Biochemist: The target is human beta-nerve growth factor: SSSHPIFHRGEFSVCDSVSVWVGDKTTATDIKGKEVMVLGEVNINNSVFKQYFFETKCRDPNPVDSGCRGIDSKHWNSYCTTTHTFVKALTMDGKQAAWRFIRIDTACVCVLSRKAVRRA

The starting binder is a nanobody: QWQLVESGGGLVQAGGSLRLSCTASGFSIRLSFVAWYRQTAGNEREWVAFITASGRTKYAKSVKGRFTISRDNAKNTVYLQMNSLKPEDTAVYYCATVFLGANPWEIEEYWGQGTPVTVSS

Predicted structure:
């Protein structure tokens, strides 16, 4: 397709990603695996600050029919997957407010597994 | 001294309505995030709804479409209008707010005393 999105000097992305600033996050999973409320707007010294998160996720787990772009599909199964990181955010649960590490989408990566070898 | 006080709880028949109030004293609700939580005996508090400083609202799935949160800055009060009440809504309802002090470890949270709501079948 002529829509191959990032073509410079003969280079292609193995996986396509999309990035967005998230300013309306309301819930998240913390590092302990618990759901917490994210305080999107916080009062500090009579000023309101918004918590923004820069998130990057896969556009498509299979940018080509066989999975990741540029992978030898004879020998490898492949697909693109979103990975996560943890960032500190001001949060609240039913017990207390606290700065907690919450999971956010951080990258799109290709995951490979070897196909079974067939002998002739 | 900074306080939140809930009021408006009571006994109501299923299908009925109640309006809870959360009135702040010592600070202005105008720039405050305010959340409502509820708690049944032997369980942790569960989130019900919140309203942000800018006026955005969000509701728990179990109450969406039945409850409405709003703020009246002139009365320094946040309301929770609860319609189409069910016996499952029986709980003590709390409002809460959170501020940061000068340092990030200085989290200042305020909870009201709670107002009990009983919904009879």
């Amino acid at each position: 397709s002529s829509s191959h999105p990032i073509f410079h000097r003969g280079e292609f992305s193995v996986c396509d990603s999309v990035s967005v600033w998230v300013g309306d996050k309301t819930t998240a999973t913390d590092i302990k695996g618990k759901e917490v409320m994210v305080l999107g707007e916080v009062n500090i010294n009579n000023s309101v600050f918004k918590q923004y998160f820069f998130e990057t996720k896969c556009r498509d787990p299979n940018p080509v029919d066989s999975g990741c772009r540029g992978i030898d599909s004879k020998h490898w199964n492949s697909y693109c997957t979103t990975t996560h990181t943890f960032v500190k955010a001001l949060t609240m649960d039913g017990k207390q407010a606290a700065w907690r590490f919450i999971r956010i989408d951080t990258a799109c990566v290709c995951v490979l597994s070897r196909k079974a070898v067939r002998r002739a | 001294q900074w306080q939140l006080v809930e009021s408006g709880g009571g006994l109501v028949q299923a299908g009925g309505s109640l309006r809870l109030s959360c009135t702040a004293s010592g600070f202005s609700i105008r720039l405050s995030f305010v959340a409502w939580y509820r708690q049944t005996a032997g369980n942790e508090r569960e989130w019900v709804a919140f309203i942000t400083a800018s006026g955005r609202t969000k509701y728990a799935k179990s109450v969406k479409g039945r409850f409405t949160i709003s703020r009246d800055n002139a009365k320094n009060t946040v309301y929770l209008q609860m319609n189409s009440l069910k016996p499952e809504d029986t709980a003590v309802y709390y409002c809460a707010t959170v501020f940061l002090g000068a340092n990030p470890w200085e989290i200042e949270e305020y909870w009201g005393q709670g107002t009990p709501v009983t919904v009879s079948s």

Where does it sit?

Structural biologist: All the structures and binding outcomes here are computed, not measured. Numbering runs sequentially along each chain, without an antibody scheme. CDR3 lies across hydrophobic strand residues of the target, including V42, I44, L90, A97 and W99. CDR1 reaches target M37, L39 and N43, CDR2 surrounds target E41, and the framework meets the target's M92 to K95 stretch.

Biochemist: What does E109Q do in the binder's CDR3?

Structural biologist: Predicted affinity is about the same, so the starting design remains the parent, the best so far. E109 rests against target Q96 and hydrogen-bonds to the A97 backbone. Glutamine keeps that bond and adds one to the target's K95 backbone, suggesting the negative charge is dispensable.

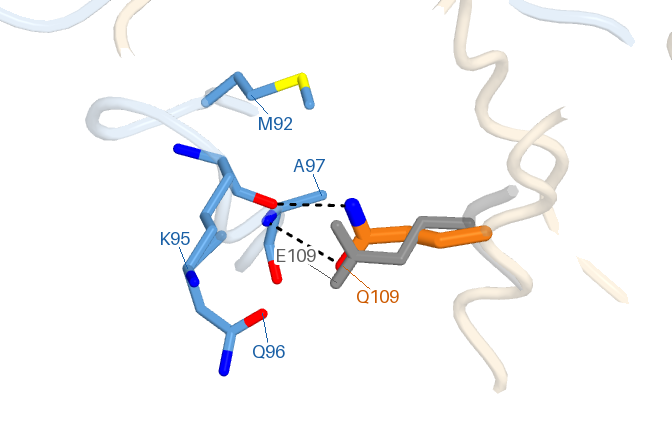
E109Q is shown with the old side chain gray, the new one orange, and target M92, K95, Q96 and A97 blue. Here and below, any dashes link polar atoms that lie close in one sampled model; the text goes by what most predictions agree on, which may be fewer bonds.

Biochemist: And A53M, in CDR2?

Structural biologist: Computed binding goes down. Alanine touches target V48 and bonds to E41 through its own backbone. Methionine keeps both and also presses against target E41 and V42, but binder T52 loses its hydrogen bond to E41. The longer side chain may crowd its neighbours.

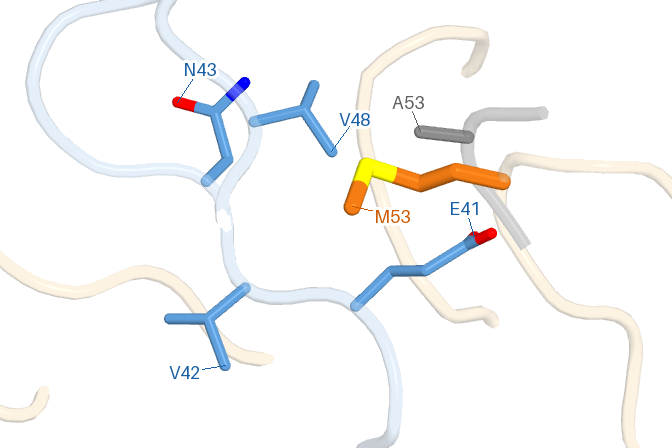
A53M is shown beside target E41, V42, N43 and V48.

Biochemist: How does L100I+P104Q fare?

Structural biologist: Predicted affinity is far lower. In the parent's CDR3, L100 nestles among target V42, I44, L90 and W99 and pairs backbones with N43, while P104 meets target W99. The mutant cannot be placed reliably, so its contacts are unknown. Branching nearer the backbone or losing proline's rigidity could each disturb the loop.

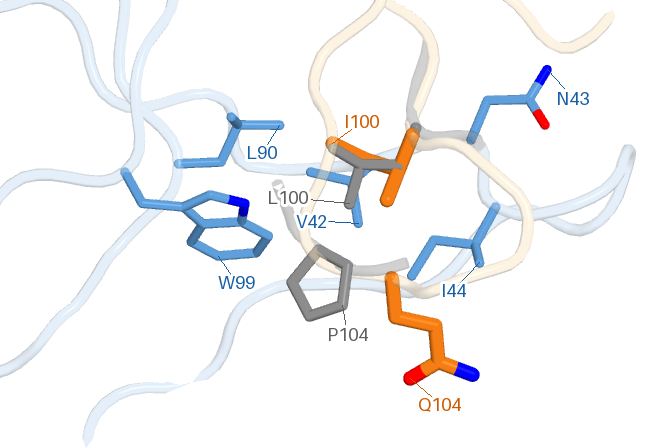
L100I+P104Q is shown with target V42, N43, I44, L90 and W99.

Biochemist: What about L100H+E109V?

Structural biologist: Computed binding goes down sharply, again without a trustworthy pose. Histidine brings a polar ring to leucine's hydrophobic patch, and valine has no side-chain group to bond with the target's A97 backbone. Either could be responsible.

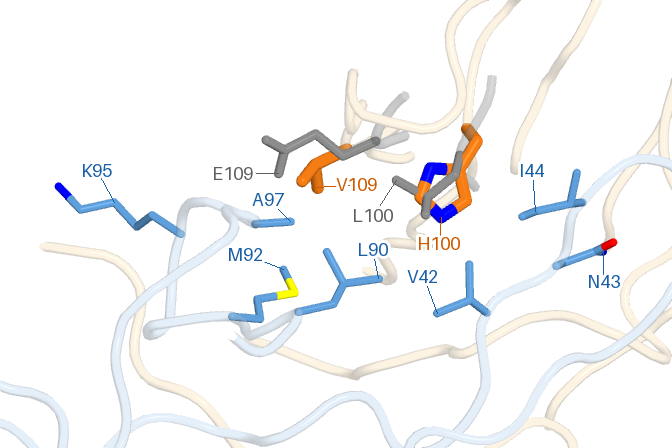
L100H+E109V is shown with target V42, I44, L90, M92 and A97.

Biochemist: And K58S+F99L?

Structural biologist: Predicted affinity holds roughly level. In CDR2, serine only grazes target T26, where lysine made fuller contact. In CDR3, leucine takes over phenylalanine's contact with target N43. Neither original side chain seems essential, and the parent stays.

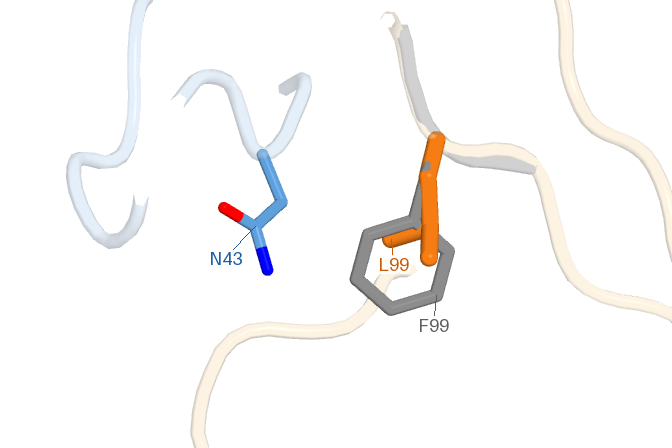
F99L is shown next to target N43.

Biochemist: What happens with V98W+I107M?

Structural biologist: This mutant's predicted affinity is much lower. Both positions are in CDR3, V98 against target L39, M92 and A97, and I107 against target L90 and A97 through W99. No dependable pose emerges. Tryptophan may be too big for valine's space, though its effect cannot be separated from methionine's.

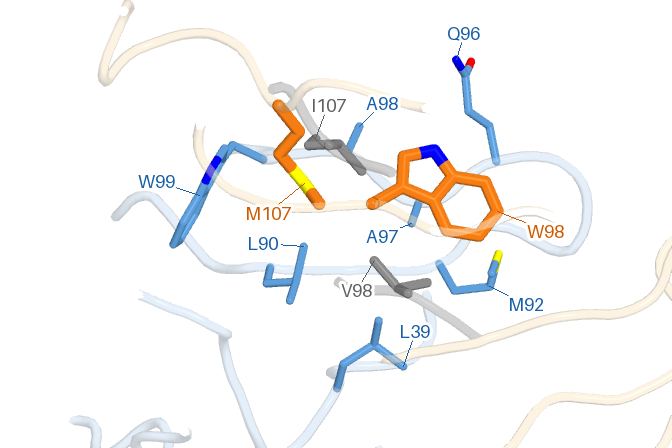
V98W+I107M is shown among target L39, L90, M92, A97, A98 and W99.

Biochemist: How about F99K+E109T?

Structural biologist: Computed binding goes up, and this mutant becomes the parent. Lysine gives up phenylalanine's contact with target N43 and finds no lasting partner. Threonine keeps the contact with target Q96 and the bond to the A97 backbone, using a shorter, neutral side chain. Framework Y37 and W111 gain hydrogen bonds to the backbones of target D93 and K95, respectively, although binder E44 loses its salt bridge to K95. The framework may sit better against that loop, but neither edit can take sole credit.

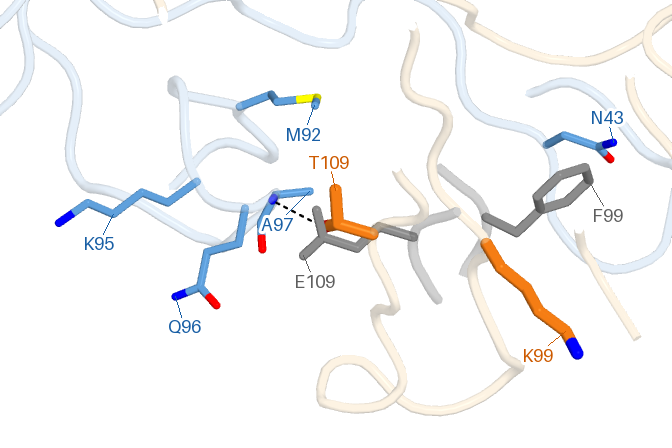
F99K+E109T is shown with target N43, M92, K95, Q96 and A97.

Biochemist: What does S54K do on that parent?

Structural biologist: Predicted affinity hardly moves, and the edit is not kept. This CDR2 serine bonds to target E41 through both backbone and hydroxyl. Lysine retains the backbone bond and lies along target E41 and V48, while binder R56 gains a salt bridge to E41. The gains and losses may cancel.

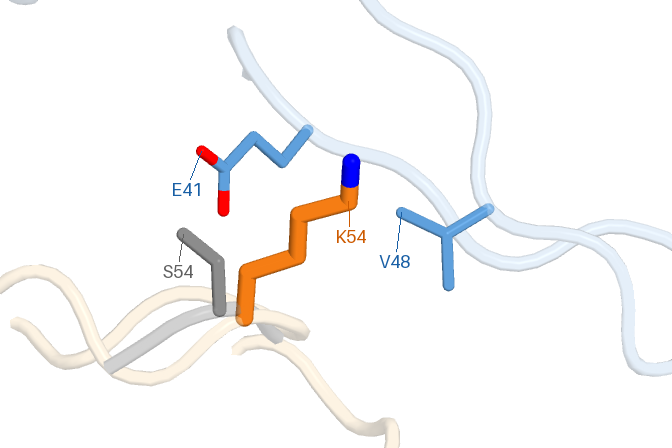
S54K is shown beside target E41 and V48.

Biochemist: And T52F, in the same loop?

Structural biologist: Predicted affinity is higher, so T52F joins the parent. Threonine's hydrogen bond to target E41 disappears, but the ring lies against both E41 and target L39, and binder R56 forms a salt bridge with E41. Plausibly the ring covers more nonpolar surface while arginine satisfies the carboxylate.

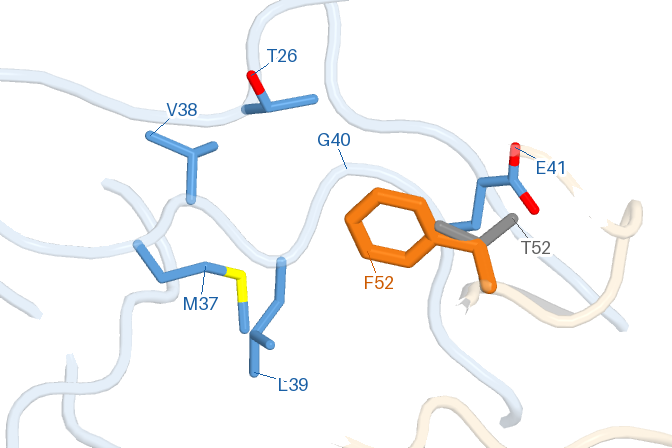
T52F is shown with target T26, M37, L39, G40 and E41.

Biochemist: What comes of P104I?

Structural biologist: Computed binding is essentially unchanged, so proline stays. Isoleucine preserves the backbone hydrogen bond to target W99 and adds nonpolar contact with W99 and I44. However, binder L100 loses target I44, so the loop may simply be redistributing its contacts.

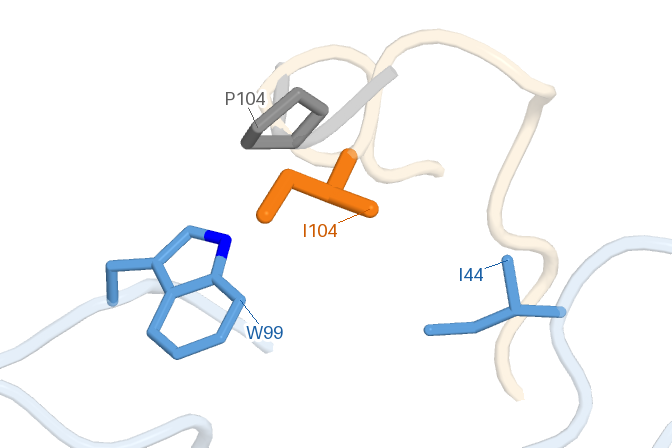
P104I is shown beside target I44 and W99.

Biochemist: And F33L+A102G?

Structural biologist: Predicted affinity is similar, and neither edit carries forward. In CDR1, F33 spans target M37, L39 and M92, whereas leucine reaches only L39, which may be enough. In CDR3, alanine merely brushes target I44 and N45, and glycine brushes N45, so there is little contact to lose.

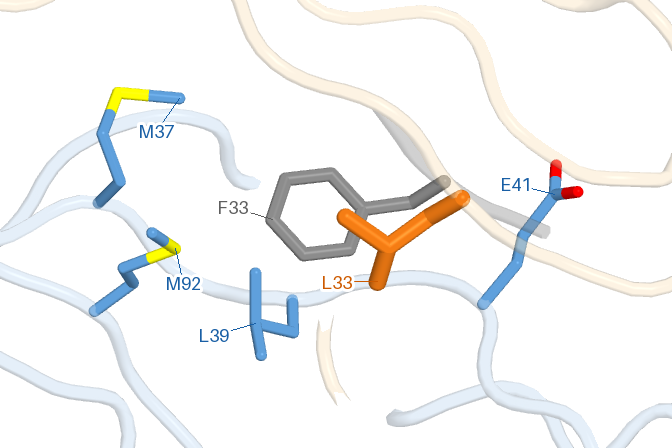
F33L is shown with target M37, L39, E41 and M92.

Biochemist: How does S32N+W105F compare?

Structural biologist: Computed binding goes up slightly, making this the new parent. Neither old residue has a persistent contact with the target. Now the CDR1 asparagine touches and hydrogen-bonds to target N43, and the CDR3 phenylalanine rests on target W99. Amide with amide and ring with ring are both sensible pairings, and either could supply the small gain.

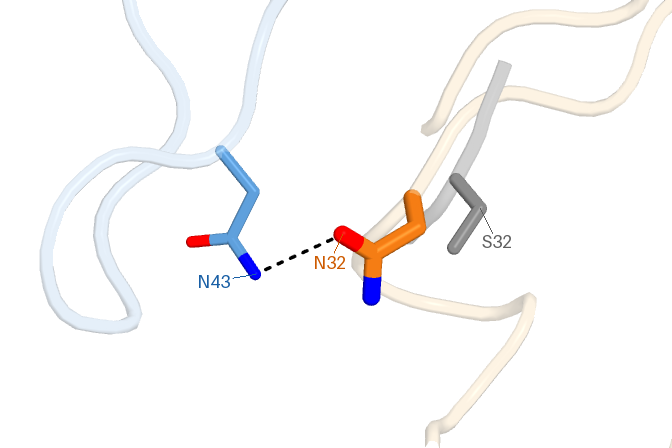
S32N is shown next to target N43.

Biochemist: What about P104I+T109W?

Structural biologist: Predicted affinity is far lower, and the mutant has no reliable placement. The parent's P104 bonds to target W99, and its T109 fits beside target Q96 and A97. Since P104I alone is tolerated in an earlier parent, tryptophan's bulk is the likelier cause, though isoleucine could behave differently next to F105.

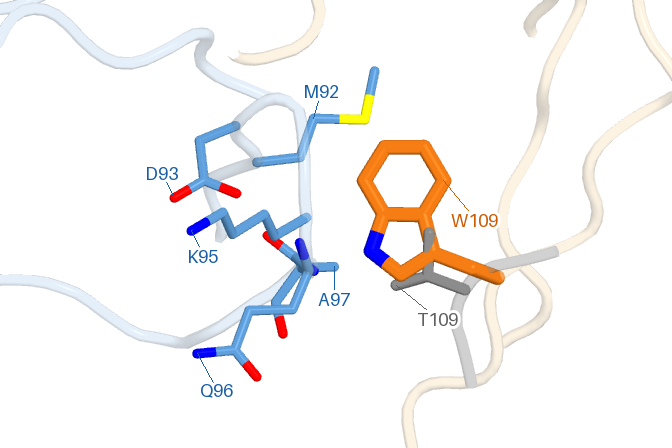
T109W is shown among target M92, D93, K95, Q96 and A97.

Biochemist: And F33A by itself?

Structural biologist: Computed binding goes down. In this parent the ring covers target L39 and M92, while alanine makes no sustained contact. Given that the earlier leucine mutant holds level, the position seems to need hydrophobic reach, though not necessarily a ring.

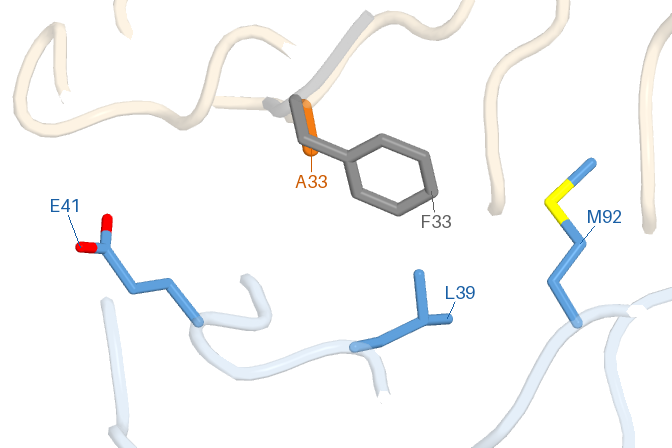
F33A is shown with target L39, E41 and M92.

Biochemist: What does F50M+V98L do?

Structural biologist: Predicted affinity is lower. In CDR2, methionine keeps phenylalanine's contact with target M37 but loses L39. In CDR3, leucine adds target L90 to valine's contact with A97, yet binder L100 loses target V42. Either reduced coverage or a shifted CDR3 could explain the drop.

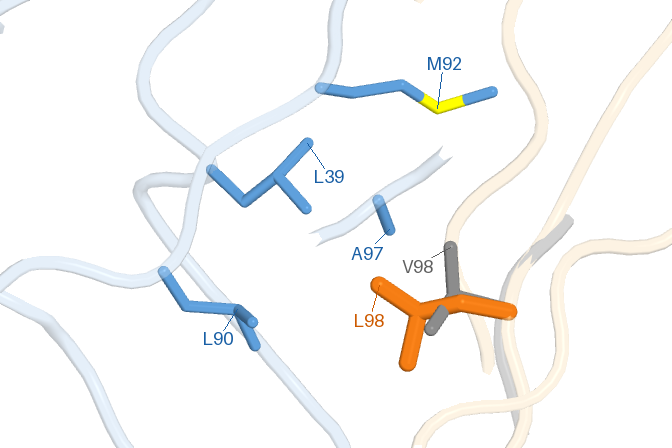
V98L is shown among target L39, L90, M92 and A97.

Biochemist: And F52T+F105W, restoring the starting residues there?

Structural biologist: Computed binding goes down. Threonine regains its hydrogen bond to target E41, but tryptophan fails to hold phenylalanine's contact with target W99, and framework W47 loses target T26 and T27. This supports the phenylalanines as a pair, without showing how much each contributes.

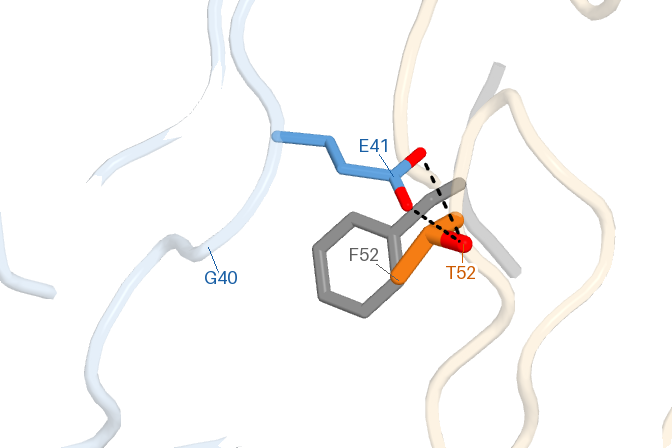
F52T is shown beside target G40 and E41.

Biochemist: How does L31A+F105Y fare?

Structural biologist: Its predicted affinity is lower. CDR1's L31 only skims target N43, N46 and V48, and alanine skims just N43, while neighbouring binder N32 loses its hold on N43. Tyrosine rests on target W99 as phenylalanine does. Leucine may help position CDR1, but a cost from tyrosine's hydroxyl cannot be excluded.

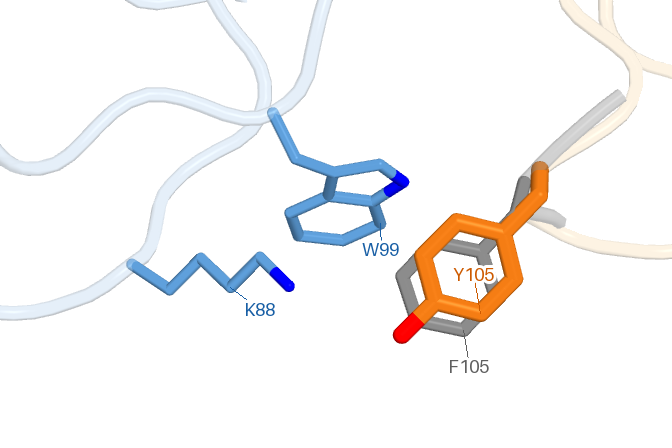
F105Y is shown with target K88 and W99.

Biochemist: Which design is best overall?

Structural biologist: The one carrying S32N+T52F+F99K+W105F+E109T. Its predicted affinity is far higher than the starting design's, with moderate confidence in the modelled interface. Its sequence is: QWQLVESGGGLVQAGGSLRLSCTASGFSIRLNFVAWYRQTAGNEREWVAFIFASGRTKYAKSVKGRFTISRDNAKNTVYLQMNSLKPEDTAVYYCATVKLGANPFEIETYWGQGTPVTVSS

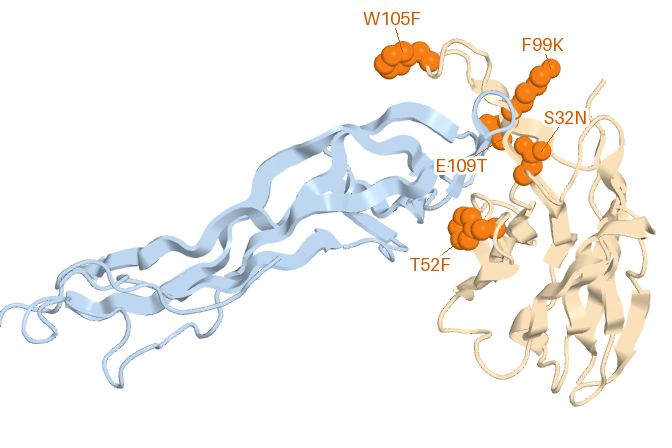
The whole final complex is shown with the target pale blue, the binder pale orange, and side chains that differ from the start as orange spheres.

Biochemist: So what does this target want from a binder?

Structural biologist: The predictions favor well-fitted hydrophobic side chains over its strands. Binder L100 covers target V42, I44 and L90, while binder V98, F105 and I107 cover target A97 through W99. Binder F33 and F50 cover the target's M37, L39 and M92 patch, and phenylalanine is preferred to threonine at binder position 52.

Around these, they favor polar partners: binder S54 and R56 for target E41, probably N32 for target N43, and a modestly sized hydrogen-bonding residue such as T109 for the target's A97 backbone. Framework Y37, R45 and W111 bond to the backbone of the target's D93 to K95 loop.

In the binder, they disfavor alanine at 33 and methionine at 53. Replacing L100, enlarging V98, trimming L31 or putting tryptophan at 109 also looks risky, although those warnings come from paired edits.